Q: What is the target, and where is its site?

A: It is a polymer-forming cytoskeletal protein from Cupriavidus, possibly just one domain. The site is a group of strands and loops toward its C-terminal end. Every structure and outcome here is computed, not measured.

Q: The target sequence is MSAIPYFSFLQAGFTVHGDIVSDHGLTCVGLVDGNIASTNGLVHIAKGSVVRGNVVGEHVVLDGTVEGEIRARSSVLLNGRVKGRVIYGGTIRLGEGADLEGATLSRAPILEYNETTRTDTAAHAETIS

The starting minibinder is LNATIIITDEDGNIIIVKITVTKDDIIIVTITDDDGKTVEFEKDKKKDKDDIEREFTDKNGNKVTVRISKKGEIEITEKDASESQ

Predicted structure:
């Protein structure tokens, strides 16, 4: 594969049933019935997008809806709706659009973050060839 | 908006940041460590036109900075004592 990762777009009208695994930035505008995991770059859940599972990334920007957990290693901006837990390892920002009813937010050190969230990441790593 | 943020350092010490935005657009932030040291401050979005920044340092040197912009965006930045020196 070519050396430099780019942002990928999941356009409005796309529905993904399953998990998305990436090594670069991703903007999601569509519906994902599953999980998103990225090892690098920014994961942006755009306004109008719904992720019914978990989102794991280095930097996560939420303008849409995440029904599961968000795990962001370095930063998270919450300007949309999250129903599950948010675990972050650096900076958290809460925007005016944040809807955190029922959500819990915690900062964990990066090393403990990997141990706490490993199960989903390990499963996705096994499915990546 | 009601948010509770739990911050844990490498030694298991805990800082809790509670954020409430009232119906009158008053942002209330309470920061508490596990020894009971507590700091509370407010920003009235409609009356206070400047950004507010407050820093909390626990007994171990862990630092939590809370910045509230004039538009009401709330930013929390943390450093463990081993990282901050």
């Amino acid at each position: 594969m070519s050396a430099i990762p780019y942002f990928s777009f999941l356009q409005a009208g796309f529905t993904v049933h399953g998990d998305i695994v990436s090594d670069h930035g991703l903007t999601c505008v569509g519906l994902v019935d599953g999980n998103i995991a990225s090892t690098n770059g920014l994961v942006h859940i755009a306004k109008g997008s719904v992720v019914r599972g978990n989102v794991v990334g280095e930097h996560v920007v939420l303008d849409g809806t995440v029904e599961g957990e968000i795990r962001a290693r370095s930063s998270v901006l919450l300007n949309g709706r999250v129903k599950g837990r948010v675990i972050y390892g650096g900076t958290i920002r809460l925007g005016e659009g944040a809807d955190l009813e029922g959500a819990t937010l915690s900062r964990a050190p990066i090393l403990e973050y990997n141990e706490t969230t490993r199960t989903d990441t390990a499963a996705h790593a096994e499915t990546i060839s | 908006l009601n948010a509770t943020i739990i911050i844990t350092d490498e030694d298991g010490n805990i800082i809790i940041v509670k954020i409430t935005v009232t119906k009158d657009d008053i942002i209330i932030v309470t920061i508490t460590d596990d020894d009971g040291k507590t700091v509370e401050f407010e920003k009235d979005k409609k009356k206070d036109k400047d950004d507010i920044e407050r820093e909390f340092t626990d007994k171990n040197g862990n630092k939590v900075t809370v910045r509230i912009s004039k538009k009401g965006e709330i930013e929390i930045t943390e450093k463990d004592a081993s990282e901050s020196q």

How do they meet?

A: Binder strand 1 forms backbone hydrogen bonds with target Leu105 and Arg107, and strand 7 with target Ile92 and Leu94. Each step mutates the template, the best binder so far, and is compared with it.

Q: What do p.Leu1Ala, p.Glu73Phe and p.Glu75Gln do? Leu1 rests against target Leu100, and both glutamates against target Arg93, with Glu75 forming a salt bridge.

A: Predicted binding is far weaker, with no reliable pose. Losing both negative charges beside the arginine may contribute.

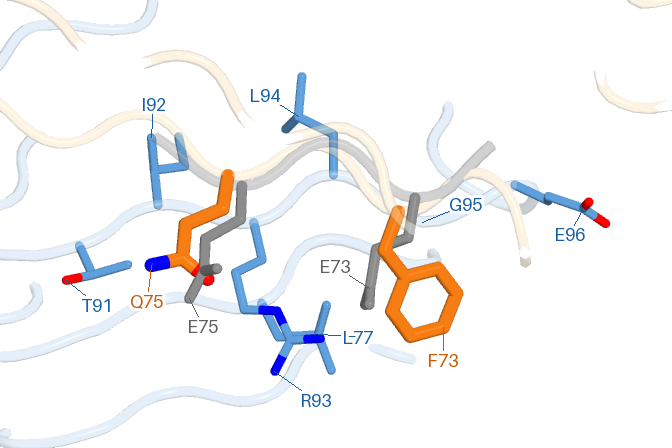
The mutations p.Glu75Gln and p.Glu73Phe near target Thr91 and Arg93, with old side chains gray, new ones orange and target residues blue. Only one of the repeated predictions is pictured each time, with dashes for its possible hydrogen bonds; the text counts only contacts that most of the models share.

Q: What about p.Leu1Lys, p.Ile19Tyr and p.Ile76Phe? Leu1 meets target Leu100, Ile19 grazes target Leu94, and Ile76 lies against target Ile92.

A: Predicted affinity decreases sharply, and the binder's placement becomes uncertain. The aromatic rings may be too bulky for these strand positions.

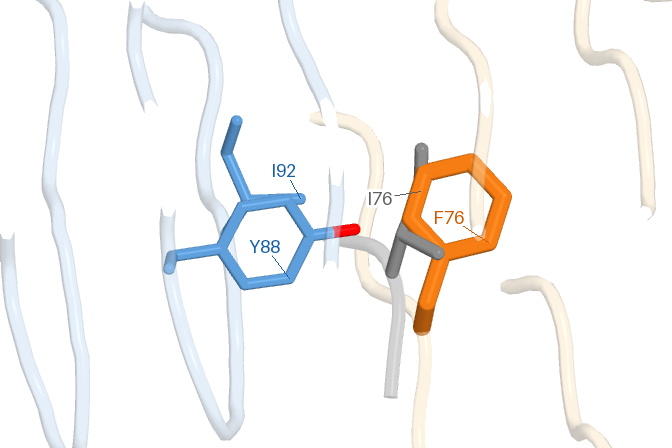
The mutation p.Ile76Phe, laid onto the earlier pose, with target Tyr88 and Ile92.

Q: And p.Lys71Tyr with p.Glu75Val? Loop residue Lys71 brushes target Glu96, while Glu75 touches target Thr91 and Arg93.

A: The calculation disfavors the pair. Tyr71 stays marginal, and Val75 touches only target Arg93, without a salt bridge. Losing that charge pairing and the threonine contact could explain it.

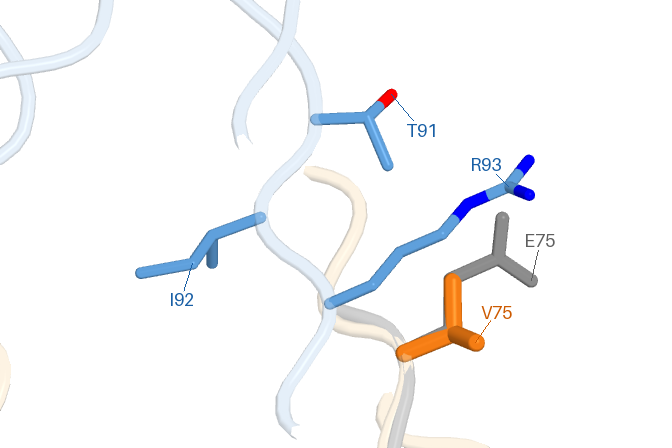
The mutation p.Glu75Val beside target Thr91, Ile92 and Arg93.

Q: How do p.Asn2Leu, p.Ile5Ser and p.Glu78Asn fare? Asn2 skims target Leu100, Ile5 nestles against target Tyr88 and Leu105, and Glu78 bonds to target Tyr88 and Arg107.

A: Predicted affinity is much lower, and no dependable complex emerges. A small, polar serine probably cannot fill the hydrophobic space that Ile5 occupies.

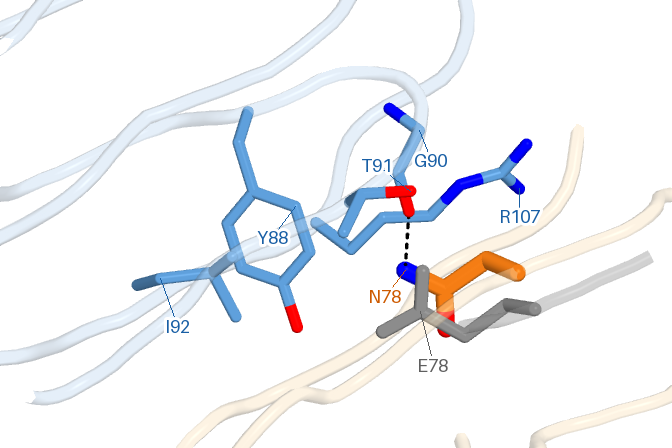
The mutation p.Glu78Asn near target Tyr88 and Arg107.

Q: What comes of p.Ile6Thr and p.Thr77Ser? Ile6 pairs its backbone with target Leu105 and Arg107, and Thr77 just reaches target Thr91.

A: Predicted binding is stronger, so this becomes the template. Both positions keep their contacts, while Glu78 loses touch with target Tyr88. The contacts do not explain the gain.

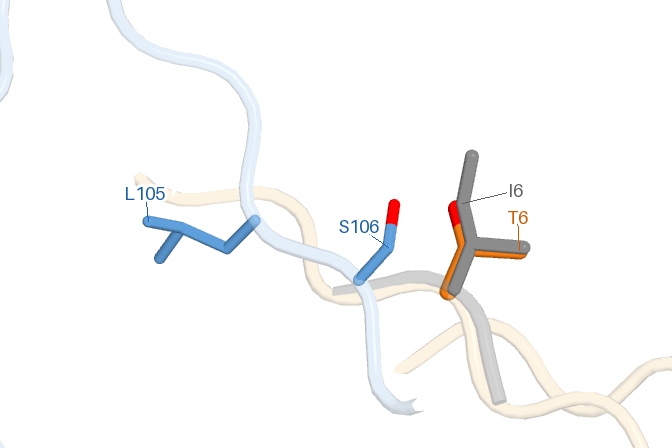
The mutation p.Ile6Thr beside target Leu105 and Ser106.

Q: What of p.Ala3Ile and p.Lys45Ser? Ala3 lightly touches target Leu94, Leu100 and Leu105, and Lys45 forms a salt bridge from a loop to target Glu96.

A: They are expected to reduce affinity greatly, leaving no trustworthy pose. Serine cannot keep the salt bridge, and isoleucine may crowd the leucines; either could be responsible.

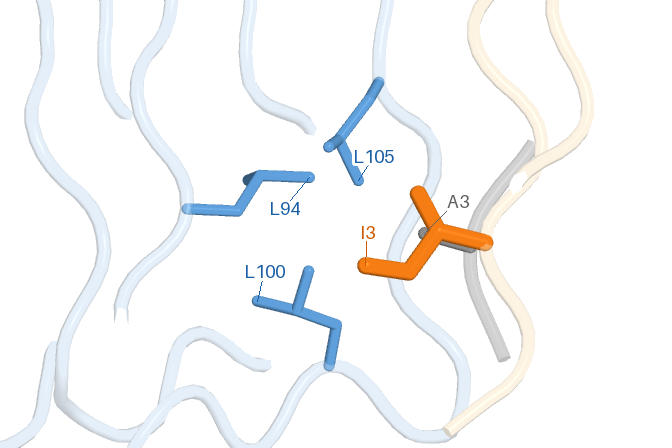
The mutation p.Ala3Ile among target Leu94, Leu100 and Leu105.

Q: Take p.Leu1Lys, p.Lys71Arg and p.Ser77His. Leu1 contacts target Leu100, while Lys71 and Ser77 graze target Glu96 and Thr91, respectively.

A: Predicted affinity decreases. Lys1 trades the leucine contact for a hydrogen bond to the backbone of target Glu96, His77 bonds to target Thr91, and Arg71 remains peripheral. The new bonds may not repay the cost of taking polar groups out of water.

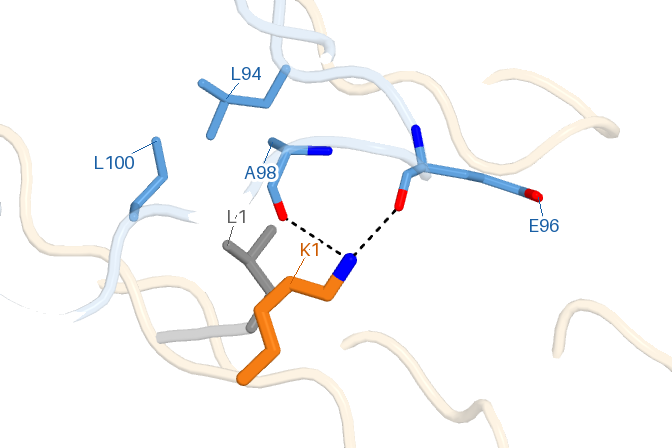
The mutation p.Leu1Lys near target Glu96 and Leu100.

Q: What happens with p.Ala3Met, p.Ser77Glu and p.Glu78Trp? Ala3 borders the target's leucines, Ser77 brushes target Thr91, and Glu78 pairs its charge with target Arg107.

A: The calculation strongly disfavors them. Met3, Glu77 and Trp78 lean on target Leu100, Thr91 and Arg107, respectively, but the pose shifts. Ile5 leaves target Tyr88, and Thr6 loses its backbone bond to target Arg107. The added bulk may displace strand 1.

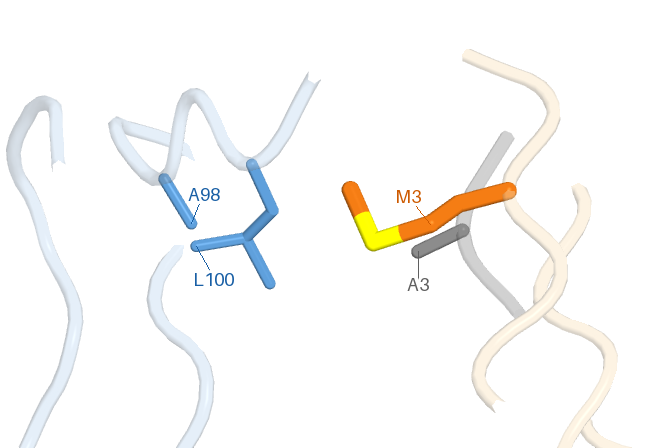
The mutation p.Ala3Met near target Ala98 and Leu100, with the old binder laid onto the new pose.

Q: And p.Glu10Leu, p.Ile19Pro and p.Glu75Ile? Glu10 touches target Ile110, Ile19 skims target Leu94, and Glu75 has its salt bridge to target Arg93.

A: Predicted binding is weaker. Leu10 and Pro19 keep similar contacts, but Ile75 loses the salt bridge and its contact with target Thr91. Proline, lacking a backbone NH, may also unsettle binder strand 2.

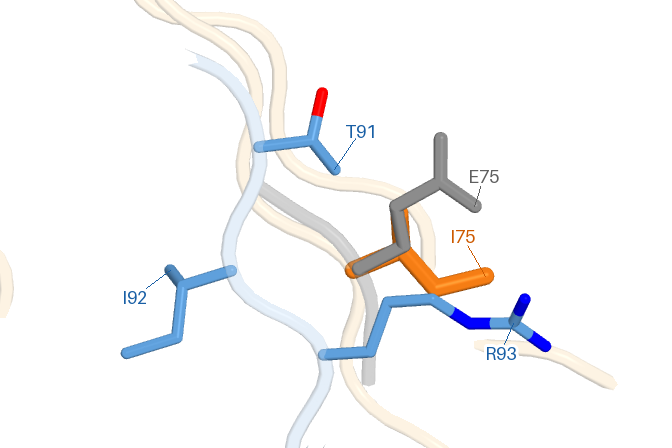
The mutation p.Glu75Ile beside target Thr91, Ile92 and Arg93.

Q: How about p.Ile7Lys, p.Lys71Arg and p.Ile74Lys? Ile7 lies against target Arg107, Lys71 brushes target Glu96, and Ile74 pairs its backbone with target Leu94.

A: Predicted affinity is far lower, with no credible pose. The lysines bring charge into both pairing strands, and Lys7 may repel the target's arginine.

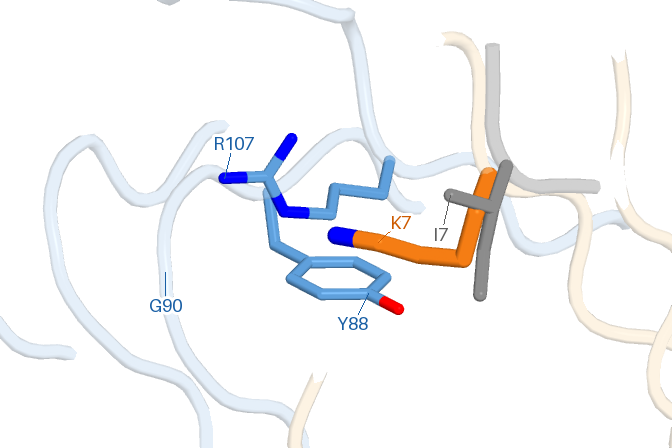
The mutation p.Ile7Lys, laid onto the earlier pose, with target Tyr88 and Arg107.

Q: What follows from p.Ile5Val, p.Glu73Arg and p.Ile76Phe? Ile5 meets target Tyr88 and Leu105, Glu73 target Arg93, and Ile76 target Ile92.

A: Predicted binding is much weaker, and the pose is unresolved. Arg73 would put like charges together, and Phe76 may again be oversized.

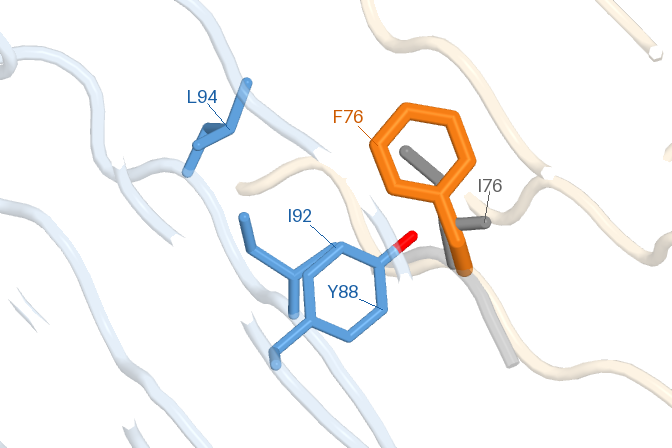
The mutation p.Ile76Phe among target Tyr88, Ile92 and Leu94.

Q: Consider p.Ile5Val, p.Gly72Lys and p.Ile76Gln. Ile5 and Ile76 have those same contacts, and Gly72 lies just beside target Leu94 and Glu96.

A: These are expected to reduce affinity severely; the binder has no settled placement. A shorter residue 5 and a polar residue 76 would plausibly weaken the hydrophobic packing, and lysine may not fit where glycine does.

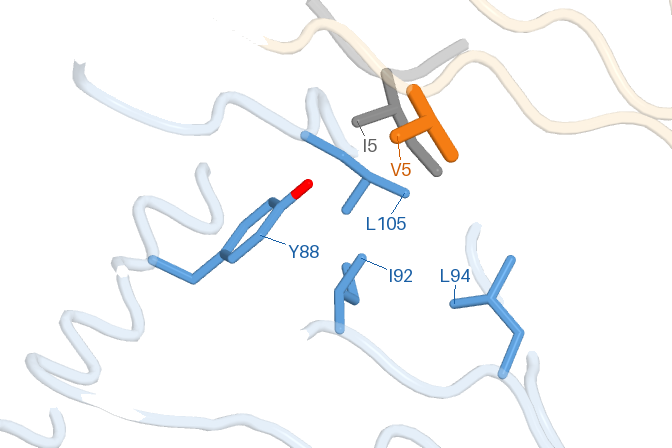
The mutation p.Ile5Val, laid onto the earlier pose, with target Tyr88, Ile92 and Leu105.

Q: What do p.Thr6Ile, p.Asp9Tyr and p.Lys71Trp do? Thr6 pairs with target Leu105 and Arg107, while Asp9 and Lys71 graze target Pro109 and Glu96, respectively.

A: Predicted affinity is about unchanged, so the template stays. Ile6 keeps the backbone bonds, and both rings remain marginal, although Glu78 regains its bond to target Tyr88 and Asp80 its salt bridge to target Arg107. The mutated side chains seem to contribute little.

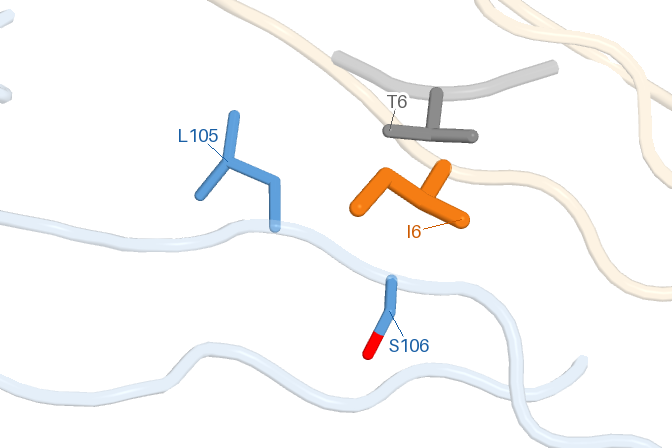
The mutation p.Thr6Ile beside target Leu105 and Ser106.

Q: And p.Leu1Phe, p.Ile74Val and p.Ile76Val? Leu1 touches target Leu100, and the isoleucines pair with target Leu94 and Ile92.

A: Predicted affinity is lower. Phe1 moves to target Leu94, the valines keep the backbone bonds, and Glu75 loses its salt bridge. Each valine is a carbon shorter, which may loosen the packing.

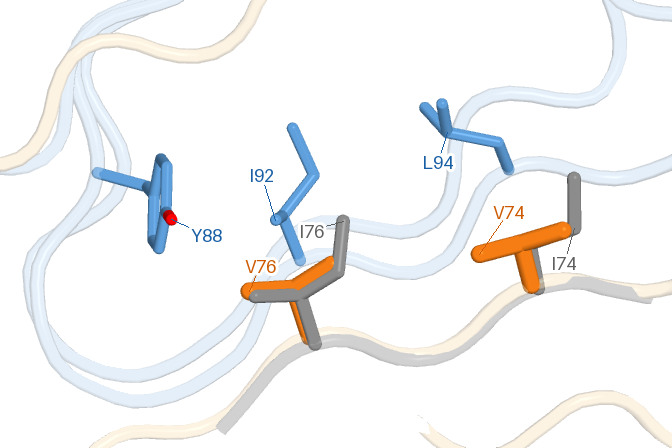
The mutations p.Ile76Val and p.Ile74Val near target Tyr88, Ile92 and Leu94.

Q: What about p.Glu75Leu and p.Glu78Asp? These glutamates form salt bridges with target Arg93 and Arg107, respectively.

A: The calculation shows no real preference, and the template stands. Asp78 keeps its salt bridge, and Leu75 rests on target Arg93, which now pairs with Glu73. That replacement may be why leucine appears tolerated, whereas the designs with valine or isoleucine here fare worse.

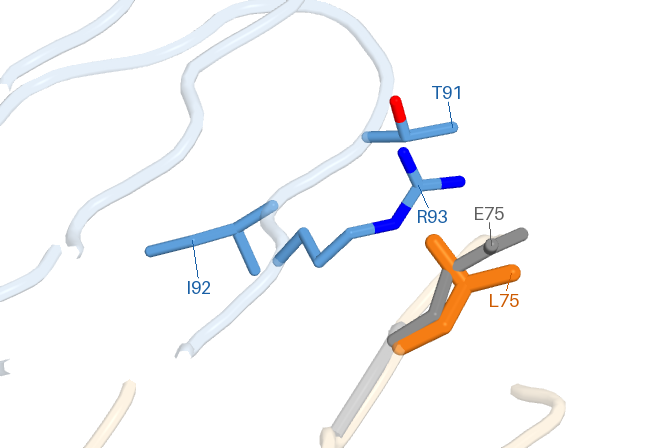
The mutation p.Glu75Leu beside target Thr91, Ile92 and Arg93.

Q: How do p.Glu10Leu and p.Lys71Arg fare without other mutations? Glu10 touches target Ile110, and Lys71 skims target Glu96.

A: Predicted binding is much the same, and neither is kept. Leu10 shifts to target Pro109, and Arg71 stays peripheral. This suggests that their companion mutations account for the earlier losses.

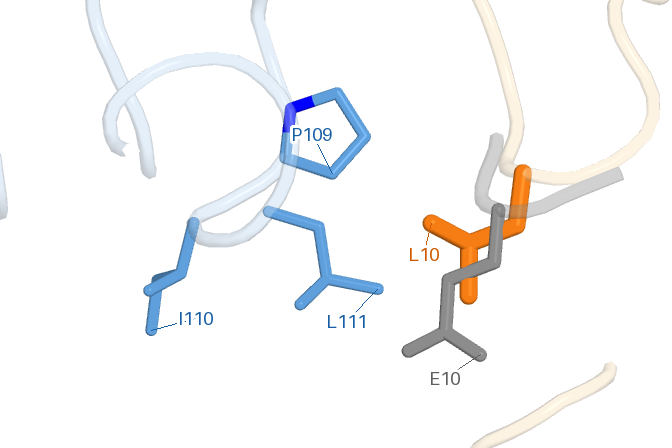
The mutation p.Glu10Leu near target Pro109, Ile110 and Leu111.

Q: What comes of p.Ala3Val, p.Thr57Ile and p.Glu78Met? Ala3 borders the target's leucines, Thr57 has no lasting target contact, and Glu78 pairs with target Arg107.

A: Predicted affinity increases, and all three enter the template. Val3 settles against target Leu100 and Leu105, and Thr8 gains a hydrogen bond to target Arg107. Ile57 stays off the interface, and Met78 only grazes target Gly90 and Arg107. Valine may fill a space too tight for isoleucine or methionine, though its effect is not isolated.

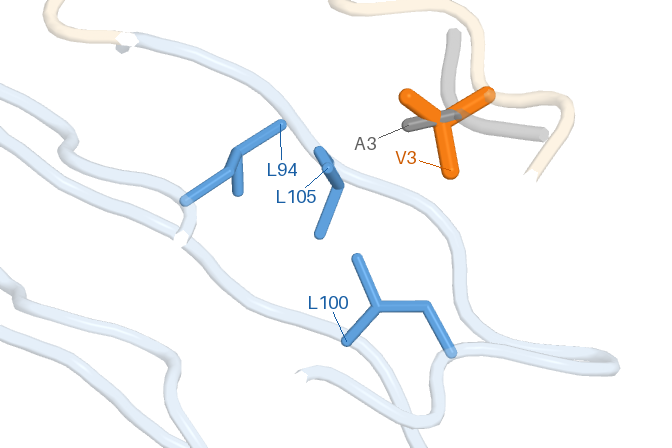
The mutation p.Ala3Val among target Leu94, Leu100 and Leu105.

Q: And p.Thr8Ile, p.Ile15Pro and p.Met78Phe? Thr8 bonds to target Arg107 and touches target Pro109, Ile15 is off the interface, and Met78 skims target Gly90 and Arg107.

A: Predicted binding is far weaker. Phe78 leans on target Arg107, but strand 1 seems to slip: Ile8 now also pairs with target Leu105, Ile7 takes over at target Tyr88, and Val3 leaves the leucines. Losing the threonine's hydroxyl or putting proline in strand 2 could be the cause.

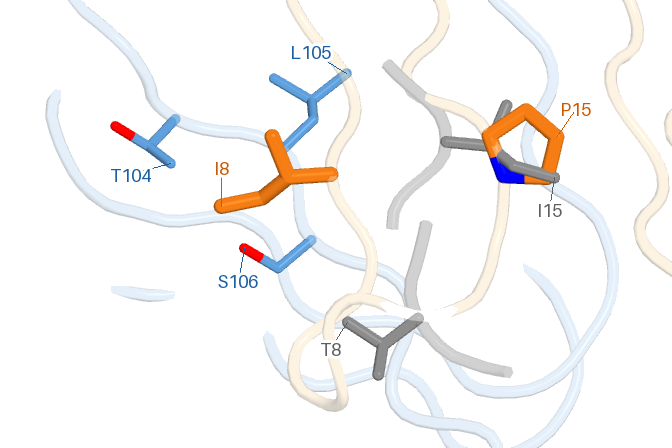
The mutations p.Thr8Ile and p.Ile15Pro with target Thr104, Leu105 and Ser106, the old binder laid onto the new pose.

Q: What of p.Leu1Ser, p.Glu55Ile and p.Ser77Thr? Leu1 rests on target Leu100, Glu55 has no regular target contact, and Ser77 now lies against target Thr91.

A: They are expected to enhance affinity and are carried forward. Thr77 hydrogen-bonds to target Thr91, and Met78 gains a backbone bond to target Gly90. Ser1 and Ile55 make no stable contact, and Val3 leaves target Leu105. Longer pairing along strand 7 may outweigh the lost packing.

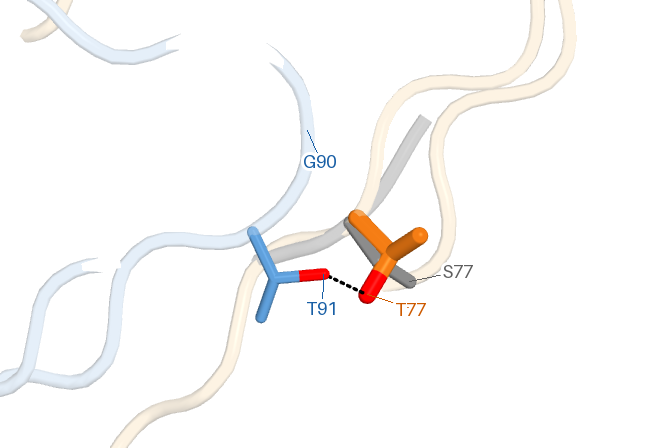
The mutation p.Ser77Thr beside target Gly90 and Thr91.

Q: Which design is best overall?

A: This latest template, whose predicted binding is far stronger than the start's and whose modelled interface is confident. It carries p.Leu1Ser, p.Ala3Val, p.Ile6Thr, p.Glu55Ile, p.Thr57Ile and p.Glu78Met, with position 77 back to threonine.

Its sequence is SNVTITITDEDGNIIIVKITVTKDDIIIVTITDDDGKTVEFEKDKKKDKDDIERIFIDKNGNKVTVRISKKGEIEITMKDASESQ

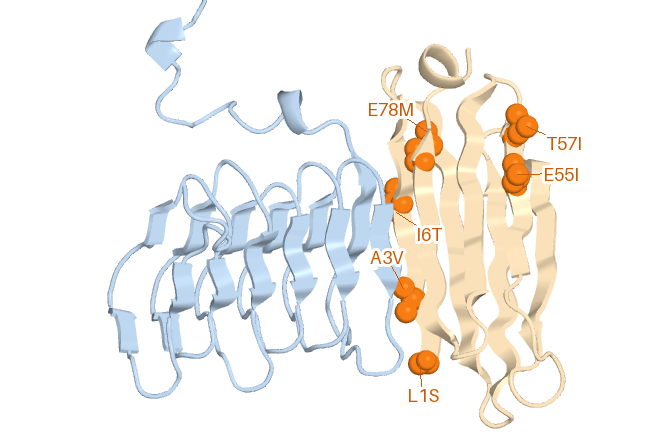
The final complex, with the target pale blue, the binder pale orange and side chains that differ from the start as orange spheres.

Q: What does this target want from a binder?

A: The predictions favor two pairing strands, with binder positions 6 and 8 along target Leu105 and Arg107, and 74, 76 and 78 along target Leu94, Ile92 and Gly90. They favor mid-sized hydrophobic side chains: Val3 against target Leu100, Ile5 against target Tyr88 and Leu105, Ile7 against target Arg107, and Ile74 and Ile76 in strand 7.

Around these, the favored design has hydrogen-bonding threonines at 8 and 77, glutamates near target Arg93, and salt bridges from Lys45 to target Glu96 and Asp80 to target Arg107. Position 1 need not be hydrophobic, nor 78 acidic, and 10 and 71 appear tolerant.

Since mutations always come in groups, individual effects are inferred. The calculation disfavors designs with aromatic rings at 76 or 78, anything larger than valine at 3, smaller or polar replacements for those key isoleucines, positive charges facing the target's arginines, or proline within a strand.